# Antibody substitutions against a UBP-type domain-containing protein

Target, a UBP-type domain-containing protein: MPKKDQQDQCEHISQADLEKSGNTEGCEECEKTGSDWVHLRLCLTCGHVGCCDASRNKHGTKHFKNTMHPAIRSFEPGESWKWCFVDEIFVE

Starting antibody Fv, with heavy (HC) and light (LC) chains each numbered sequentially: VH: EVQLVQSGAEVKKPGASVKVSCKASGYTLTDKVMHWVRQAPGQGLEWIGGINPDYGLIIYRRKFQGRVTMTADTSTSTVYMELSSLRSEDTAVYYCARNEGTGPAYWGQGTLVTVSS VL: DVQVTQSPSSLSASVGDRVTITCRSSQSISDSNQINELSWYLHKPGKAPQLLIYEVSNRLSGVPDRFSGSGSGTDFTLTISSLQPEDFATYYCMQSFNAYNTFGQGTKVEIK

A model of the two together, with the target as the first chain:
Amino acid sequence: MPKKDQQDQCEHISQADLEKSGNTEGCEECEKTGSDWVHLRLCLTCGHVGCCDASRNKHGTKHFKNTMHPAIRSFEPGESWKWCFVDEIFVE
Amino acid sequence: EVQLVQSGAEVKKPGASVKVSCKASGYTLTDKVMHWVRQAPGQGLEWIGGINPDYGLIIYRRKFQGRVTMTADTSTSTVYMELSSLRSEDTAVYYCARNEGTGPAYWGQGTLVTVSS
Amino acid sequence: DVQVTQSPSSLSASVGDRVTITCRSSQSISDSNQINELSWYLHKPGKAPQLLIYEVSNRLSGVPDRFSGSGSGTDFTLTISSLQPEDFATYYCMQSFNAYNTFGQGTKVEIK
Repeated sequence: MPKKDQQDQCEHISQADLEKSGNTEGCEECEKTGSDWVHLRLCLTCGHVGCCDASRNKHGTKHFKNTMHPAIRSFEPGESWKWCFVDEIFVE
Repeated sequence: EVQLVQSGAEVKKPGASVKVSCKASGYTLTDKVMHWVRQAPGQGLEWIGGINPDYGLIIYRRKFQGRVTMTADTSTSTVYMELSSLRSEDTAVYYCARNEGTGPAYWGQGTLVTVSS
Repeated sequence: DVQVTQSPSSLSASVGDRVTITCRSSQSISDSNQINELSWYLHKPGKAPQLLIYEVSNRLSGVPDRFSGSGSGTDFTLTISSLQPEDFATYYCMQSFNAYNTFGQGTKVEIK
């Protein structure tokens, strides 16, 4: 579990546009191929919507590897957590 | 055709700095992450870090944090890696490599940096 | 930091032999936001490294089908089904864990 008192220690999340709009409603890459996903993640740098690591294709994580865009948030209804790939920290 | 051309070999004394260049052609520099990897004589490959030239995000392997600086000049399509406070164990061939999904895929020719007293 | 150990450190083989190299990481795959991917590289003296296999089992375009990768969790394998003269080289696995990439120490494949 990420610690709340660590939120200010991650510049990638604290400086991110937390209101970033998703570019697509589902996983961008999966929609192009007709593949399924489990859960969605939103890139706070560019709005890319990708599937989570429980999904077959793991497009959210692959997006990080391709771009090094550091921060995502959950793109699931009712979830507000963020994750920084660089600092390895969750923020609620 | 993607091509990465690195600067020439360097000989340095301990405590000095070295700056290696990597000029990219065949693609737009800001489209892809660039990695730096080295190999010391008789040793394996060692990842140093990477830079996204579009956003300026830089990730260094923790071992090199504080001694390495990566920069990019989009006007010349060139990335740089500078390593400071050189030691003899920094003697290595240094490679730049363009990312392709899973990591370093298209490699430069390598730059030998020799650190000797 | 993730540690990656290859086995064996070196081996001697003849043209036509089946060669198997293993790679073990200190970290297992998580199904959260952690990245845990594995690639295989070939490196010959005086040349740049060459990517062979990415995402465990996917051959890069142009890589001969005698190269195959497999594995999951912490244990991964590169197999060369019928060794060719151009395959004598040092092979490295590379594990991507989150933001960091770590190469194994290498496996040198020598003739005879």

Every structure and effect here comes from comparing computed models, not from measurement.

## 1. HC Tyr55, LC Phe97

Do tryptophan in place of HC Tyr55 and valine in place of LC Phe97 hurt predicted binding?

Result: Yes, they hurt it. In the parent sequence, the best design so far, Tyr55 rests against target Thr45 and His69, while Phe97 has no consistent partner. The variant cannot be placed reliably, so neither substitution can be singled out.

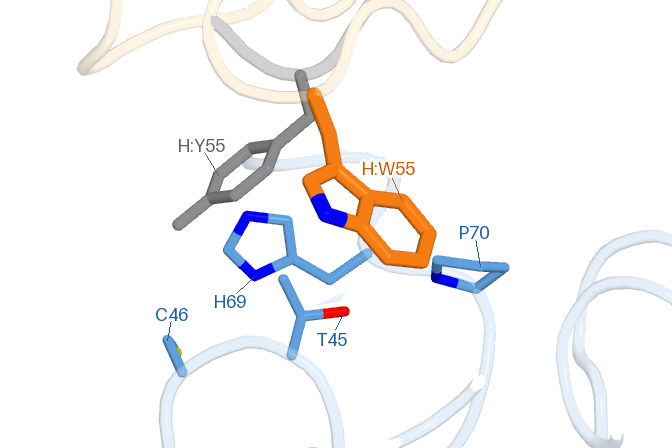
HC Tyr55 (old side chain, gray) and tryptophan (new, orange) beside target Thr45 and His69 (blue). The close-ups each come from a single predicted structure, whose polar contacts are dashed; the text follows the consensus of the predictions, so the two can differ.

## 2. HC Leu57, Ile59

With glutamine in place of HC Leu57 and tryptophan in place of HC Ile59, is the design predicted to bind less well?

Result: Yes, far less well, with no dependable pose. The original pair covers target Phe64, Met68, Pro70 and Val86. Added polarity or bulk may disrupt this hydrophobic fit.

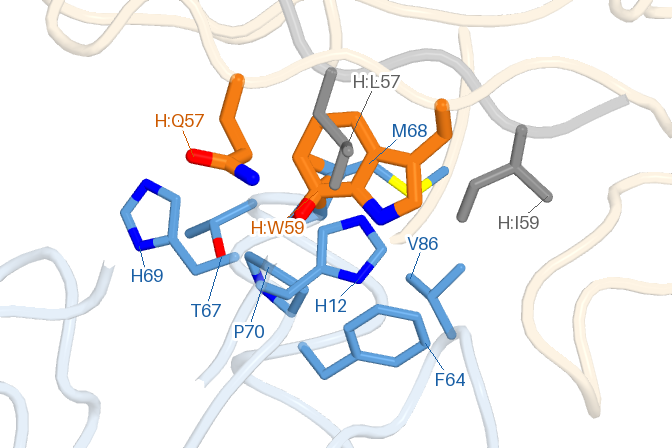
New HC Gln57 and Trp59 with target Phe64, Met68, Pro70 and Val86.

## 3. LC Asn33

Would valine in place of LC Asn33 make a stronger or weaker candidate?

Result: Neither; predicted binding seems equivalent, and the parent sequence stays. Contact with target Trp83 disappears, as does the salt bridge from LC Glu55 to target Lys62, suggesting that neither is essential.

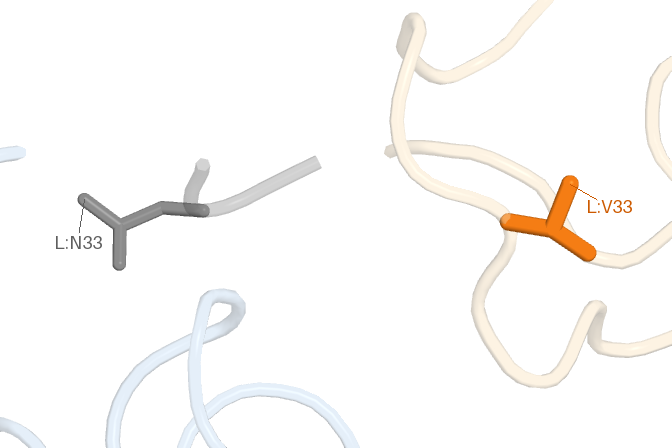
Valine in place of LC Asn33, with the old binder overlaid on the new pose and no target residue nearby.

## 4. HC Gly50, LC Asp31, Asn98

What happens with tyrosine in place of both HC Gly50 and LC Asp31, and arginine in place of LC Asn98?

Result: Predicted binding decreases sharply. Originally, Asn98 hydrogen-bonds to target Glu88, while Gly50 and Asp31 graze target Met68 and Asp53, respectively. Crowding at the glycine is plausible, but the new pose is too uncertain to tell.

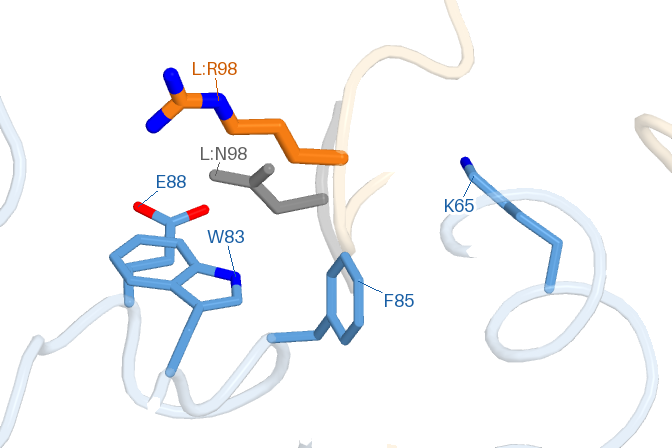
New LC Arg98 with target Trp83, Phe85 and Glu88.

## 5. HC Thr102

Does glycine in place of HC Thr102 hurt predicted binding?

Result: No, it helps greatly, and this design becomes the parent sequence. Threonine makes no lasting contact, whereas Gly102 takes over from HC Gly101 in forming a backbone hydrogen bond to target Asn66. Glycine's conformational freedom may let the loop meet Asn66 with less strain.

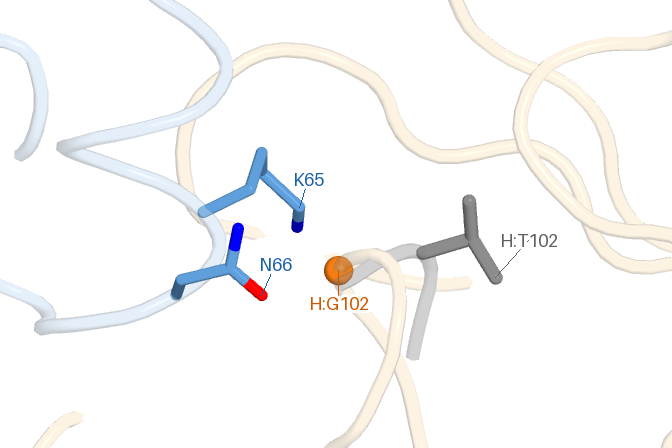
New HC Gly102 with target Lys65 and Asn66.

## 6. HC Asn99, LC Ile35

With glycine in place of HC Asn99 and tyrosine in place of LC Ile35, is binding expected to be weaker?

Result: Yes, weaker. Position 99 loses its hydrogen bond to target Asn66, although HC Gly101 regains one. Tyrosine keeps target Thr61 and Lys65 but trades Phe64 and Phe85 for Lys62 and a backbone bond to Asp53. The gains apparently fall short of the losses.

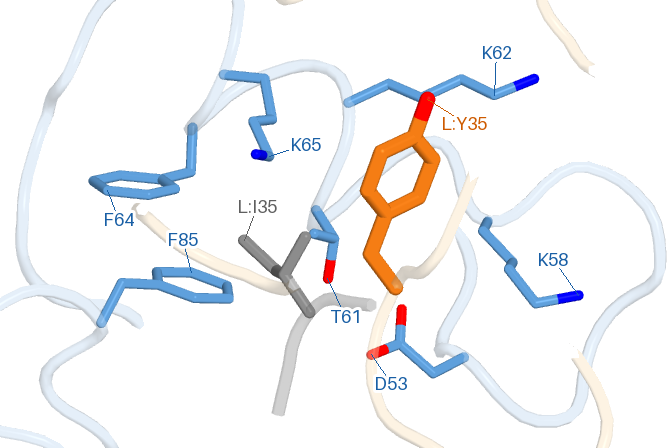
New LC Tyr35 with target Asp53, Thr61, Lys62 and Lys65.

## 7. HC Leu57, LC Tyr100

Would valine in place of both HC Leu57 and LC Tyr100 make a stronger or weaker candidate?

Result: Weaker, the prediction suggests. Val57 still meets target Met68 and Pro70, but Tyr100's faint contacts with target Val86 and Glu88 vanish. LC Ile35 and Asn98 also stop packing against target Thr61 and Glu88, respectively, so the LC may sit more loosely.

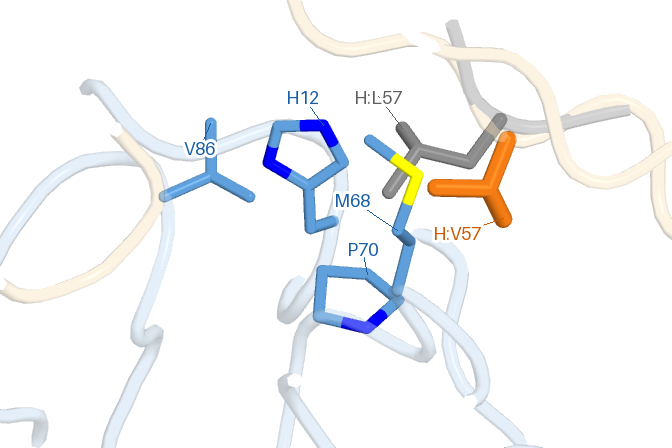
New HC Val57 with target Met68 and Pro70.

## 8. HC Gly50, LC Ser96, Asn98

What follows from arginine in place of HC Gly50, isoleucine in place of LC Ser96 and glutamate in place of LC Asn98?

Result: Predicted binding falls steeply, and no trustworthy pose emerges. Gly50 and Ser96 are small residues skimming target Met68 and Lys65, so larger ones may not fit. Glutamate may also repel target Glu88, Asn98's hydrogen-bond partner.

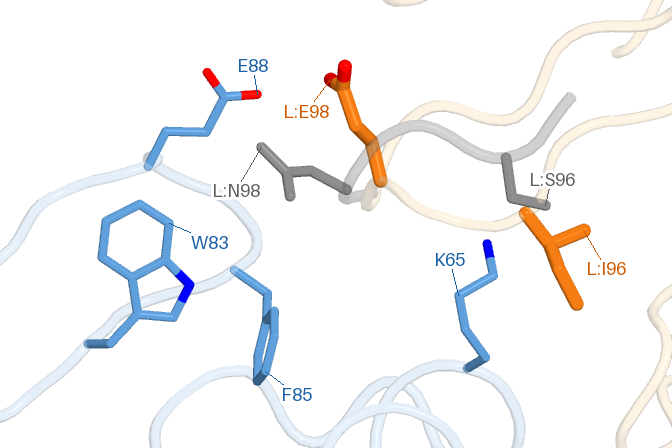
New LC Ile96 and Glu98, overlaid on the earlier pose, with target Lys65 and Glu88.

## 9. HC Ile51, LC Tyr100

Do leucine in place of HC Ile51 and proline in place of LC Tyr100 hurt predicted binding?

Result: Yes, severely, leaving the pose uncertain. Both original residues only brush the target, so their contacts do not explain the drop. Proline might distort its loop.

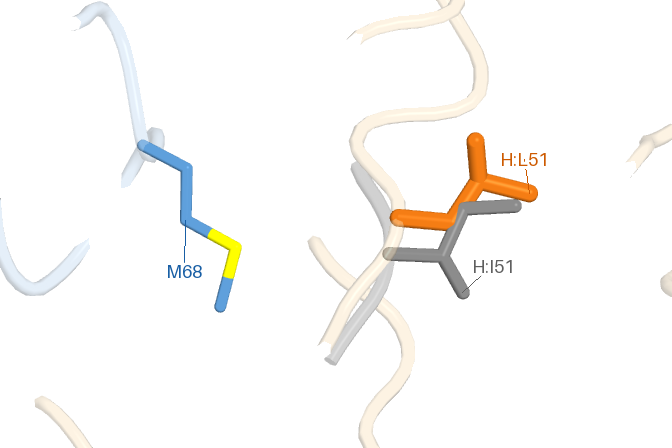
New HC Leu51 with target Met68.

## 10. HC Val33

With alanine in place of HC Val33, is the design predicted to bind less well than the parent sequence?

Result: Yes, far less well. Valine spans target Thr67 and Met68, while alanine reaches only Met68. The lost packing may matter in this background, despite a new hydrogen bond from HC Asn99 to target Asn66's backbone.

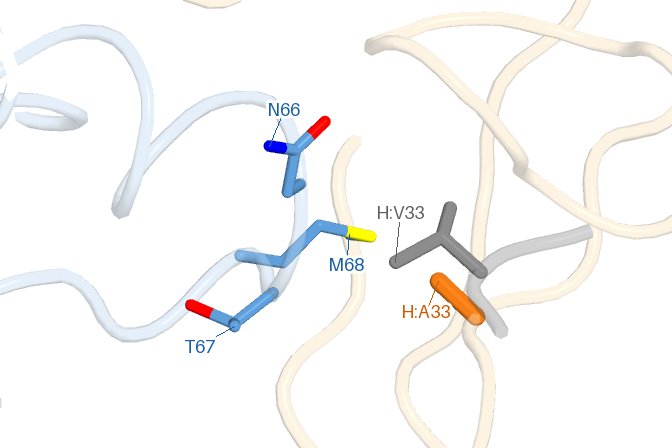
New HC Ala33 with target Thr67 and Met68.

## 11. HC Gly50, Leu57, LC Asn98

Would leucine in place of HC Gly50, threonine in place of HC Leu57 and tyrosine in place of LC Asn98 make a stronger or weaker candidate?

Result: Much weaker, by prediction, with no reliable placement. Possible causes include crowding near target Met68, poorer hydrophobic cover of Met68 and Pro70, and loss of Asn98's bond to target Glu88.

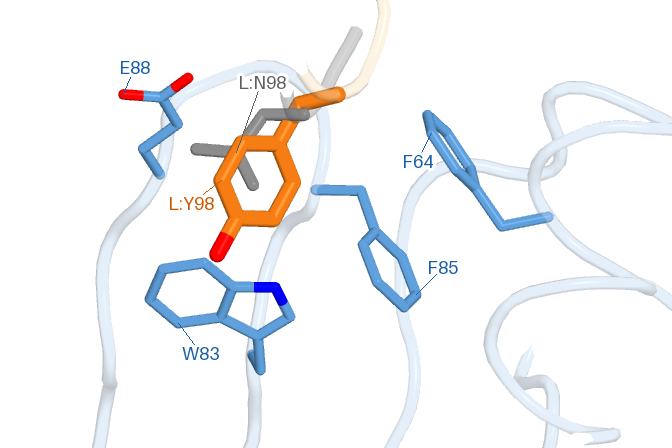
New LC Tyr98 with target Trp83, Phe85 and Glu88.

## 12. HC Gly101, LC Ile29, Asp31

What happens with histidine in place of HC Gly101, leucine in place of LC Ile29 and phenylalanine in place of LC Asp31?

Result: Predicted binding increases, and all three substitutions carry forward. Phe31 lies against target Trp83, which aspartate hardly reaches. Position 101 still grazes target Asn66, and position 29 still lacks a steady partner. Aromatic packing could explain the gain, though no design isolates it.

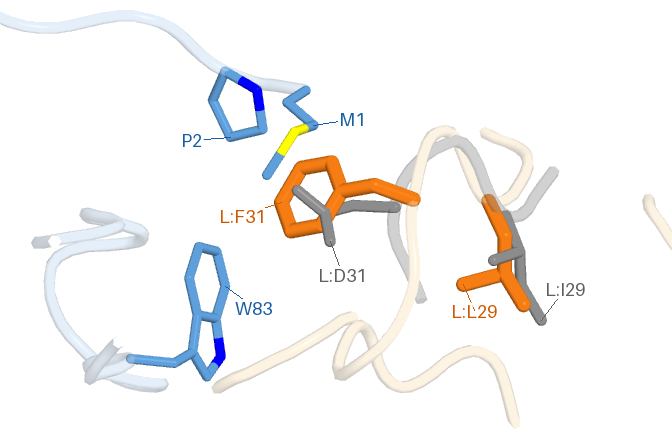
New LC Leu29 and Phe31 with target Met1, Pro2 and Trp83.

## 13. HC Asn52, Leu57

Do aspartate in place of HC Asn52 and proline in place of HC Leu57 hurt predicted binding?

Result: No, they help, and both join the parent sequence. Position 52's hydrogen bond moves from target Thr67's backbone to His69, a plausible partner for a carboxylate. Pro57 keeps target Pro70 and exchanges Met68 for Thr45 and His69, perhaps also stiffening the loop.

Elsewhere, HC Tyr55 gains target Cys46, and the LC Ser96 and Asn98 backbones bond to target Lys65. Together these changes apparently outweigh LC Phe31 losing target Trp83 and LC Asn33 losing target Arg41 and Trp81.

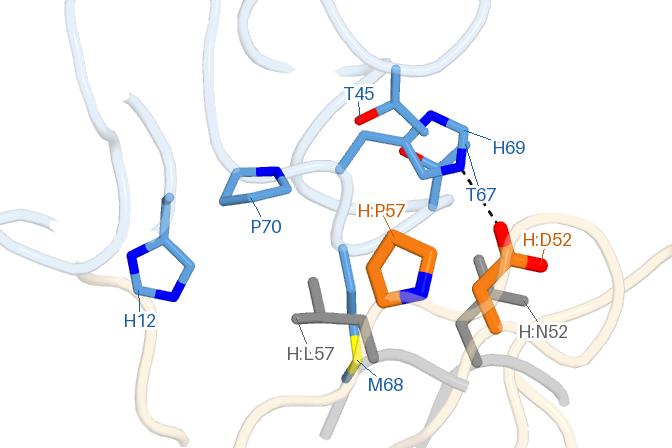
New HC Asp52 and Pro57 with target Thr45, His69 and Pro70.

## 14. HC Gly50, LC Asn33

With leucine in place of HC Gly50 and methionine in place of LC Asn33, is binding expected to be weaker?

Result: Yes, far weaker, and the pose is unresolved. In the parent sequence, Asn33 now rests on target Asp53 and Ala54, a fit methionine may disturb. However, every design replacing Gly50 fares badly, suggesting little room beside target Met68.

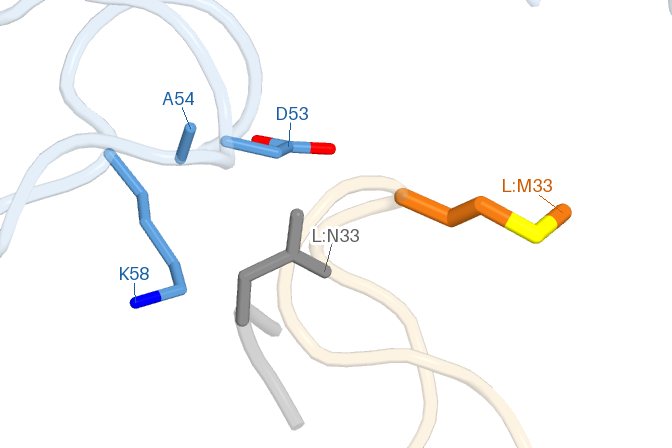
New LC Met33, overlaid on the earlier pose, with target Asp53, Ala54 and Lys58.

## 15. HC Val33, LC Glu37

Would alanine in place of HC Val33 and aspartate in place of LC Glu37 make a stronger or weaker candidate?

Result: Neither; predicted binding seems equivalent, and the parent sequence stays. Alanine again loses target Thr67 as HC Asn99 gains its bond to target Asn66's backbone. Either acid at position 37 only skims target Lys65. Unlike in design 10, HC His35 and Asp52 add packing against target Met68 and His69, which may compensate.

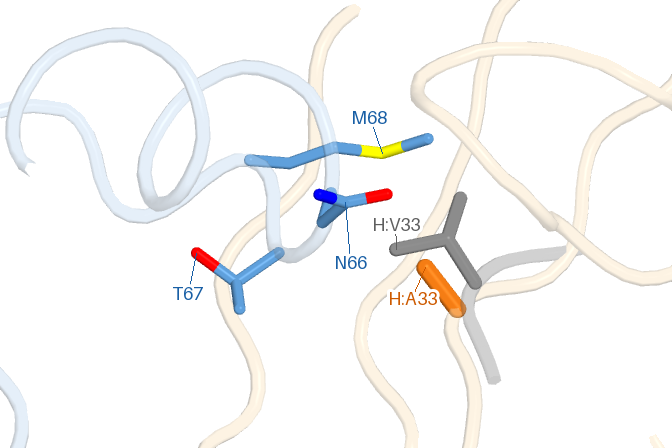
New HC Ala33 with target Asn66, Thr67 and Met68.

## 16. HC Ile58, LC Glu37, Phe97

What follows from threonine in place of HC Ile58, aspartate in place of LC Glu37 and tyrosine in place of LC Phe97?

Result: Predicted binding decreases. Position 58 has no steady contact either way. Asp37 forms a salt bridge with target Lys65, but the backbone bonds from LC positions 96 to 98 to that lysine vanish. The bridge and new contacts at LC Asn33 and Ile35 seem a poor exchange.

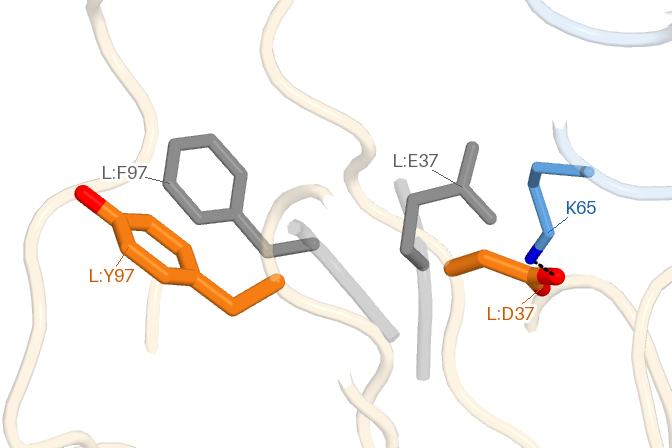
New LC Asp37 and Tyr97 with target Lys65.

## 17. LC Phe97

Does tryptophan in place of LC Phe97 hurt predicted binding?

Result: No, it is essentially unchanged, and the substitution is not kept. The backbone bond to target Lys65 fades to a glancing contact, suggesting that this bond alone is dispensable.

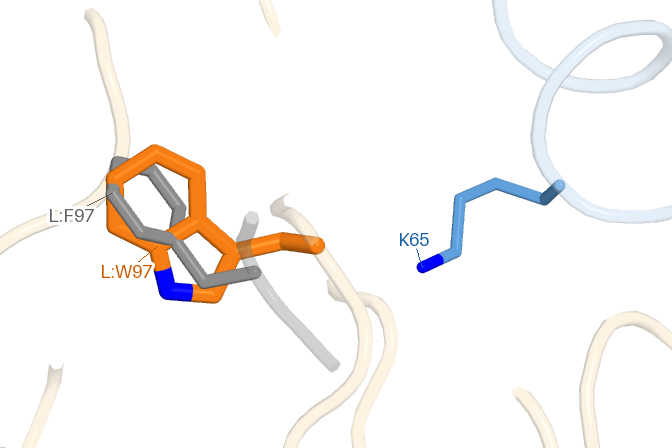
New LC Trp97 with target Lys65.

## What the predictions favor

The best overall is design 13: VH: EVQLVQSGAEVKKPGASVKVSCKASGYTLTDKVMHWVRQAPGQGLEWIGGIDPDYGPIIYRRKFQGRVTMTADTSTSTVYMELSSLRSEDTAVYYCARNEHGGPAYWGQGTLVTVSS VL: DVQVTQSPSSLSASVGDRVTITCRSSQSLSFSNQINELSWYLHKPGKAPQLLIYEVSNRLSGVPDRFSGSGSGTDFTLTISSLQPEDFATYYCMQSFNAYNTFGQGTKVEIK

It carries HC Asp52, Pro57, His101 and Gly102 with LC Leu29 and Phe31, and is predicted to bind far better than the start.

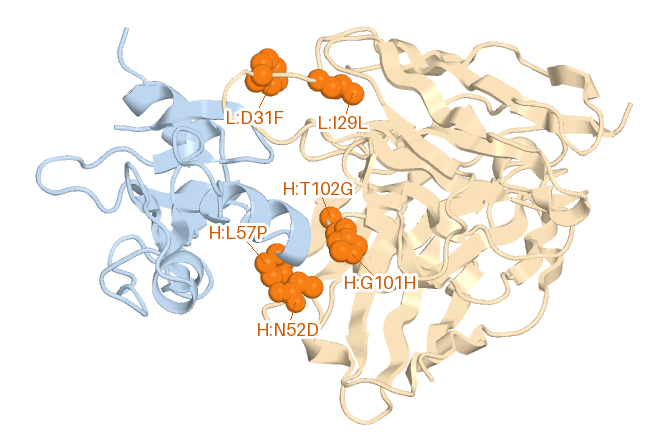
The final complex, with the target pale blue, the binder pale orange and substituted side chains as orange spheres.

The modelled interface centers on target Phe64 through Pro70. The predictions favor nonpolar packing from HC Val33, Pro57 and Ile59 and LC Ala99, with HC Tyr55's ring against target Thr45, Cys46 and His69. They also favor hydrogen-bond partners for the target's polar residues: HC Asp52 for His69, HC Asn99 and a flexible Gly102 for Asn66, and the LC 96 to 98 backbone for Lys65. Only Gly102's benefit is shown in isolation.

They disfavor bulk at HC 50 and 59, replacing LC Asn98 or Tyr100, and trading the backbone bonds to target Lys65 for a salt bridge, though each warning rests on combined substitutions. Shrinking HC Val33 is costly in one background and tolerated in another, so valine is the safer choice.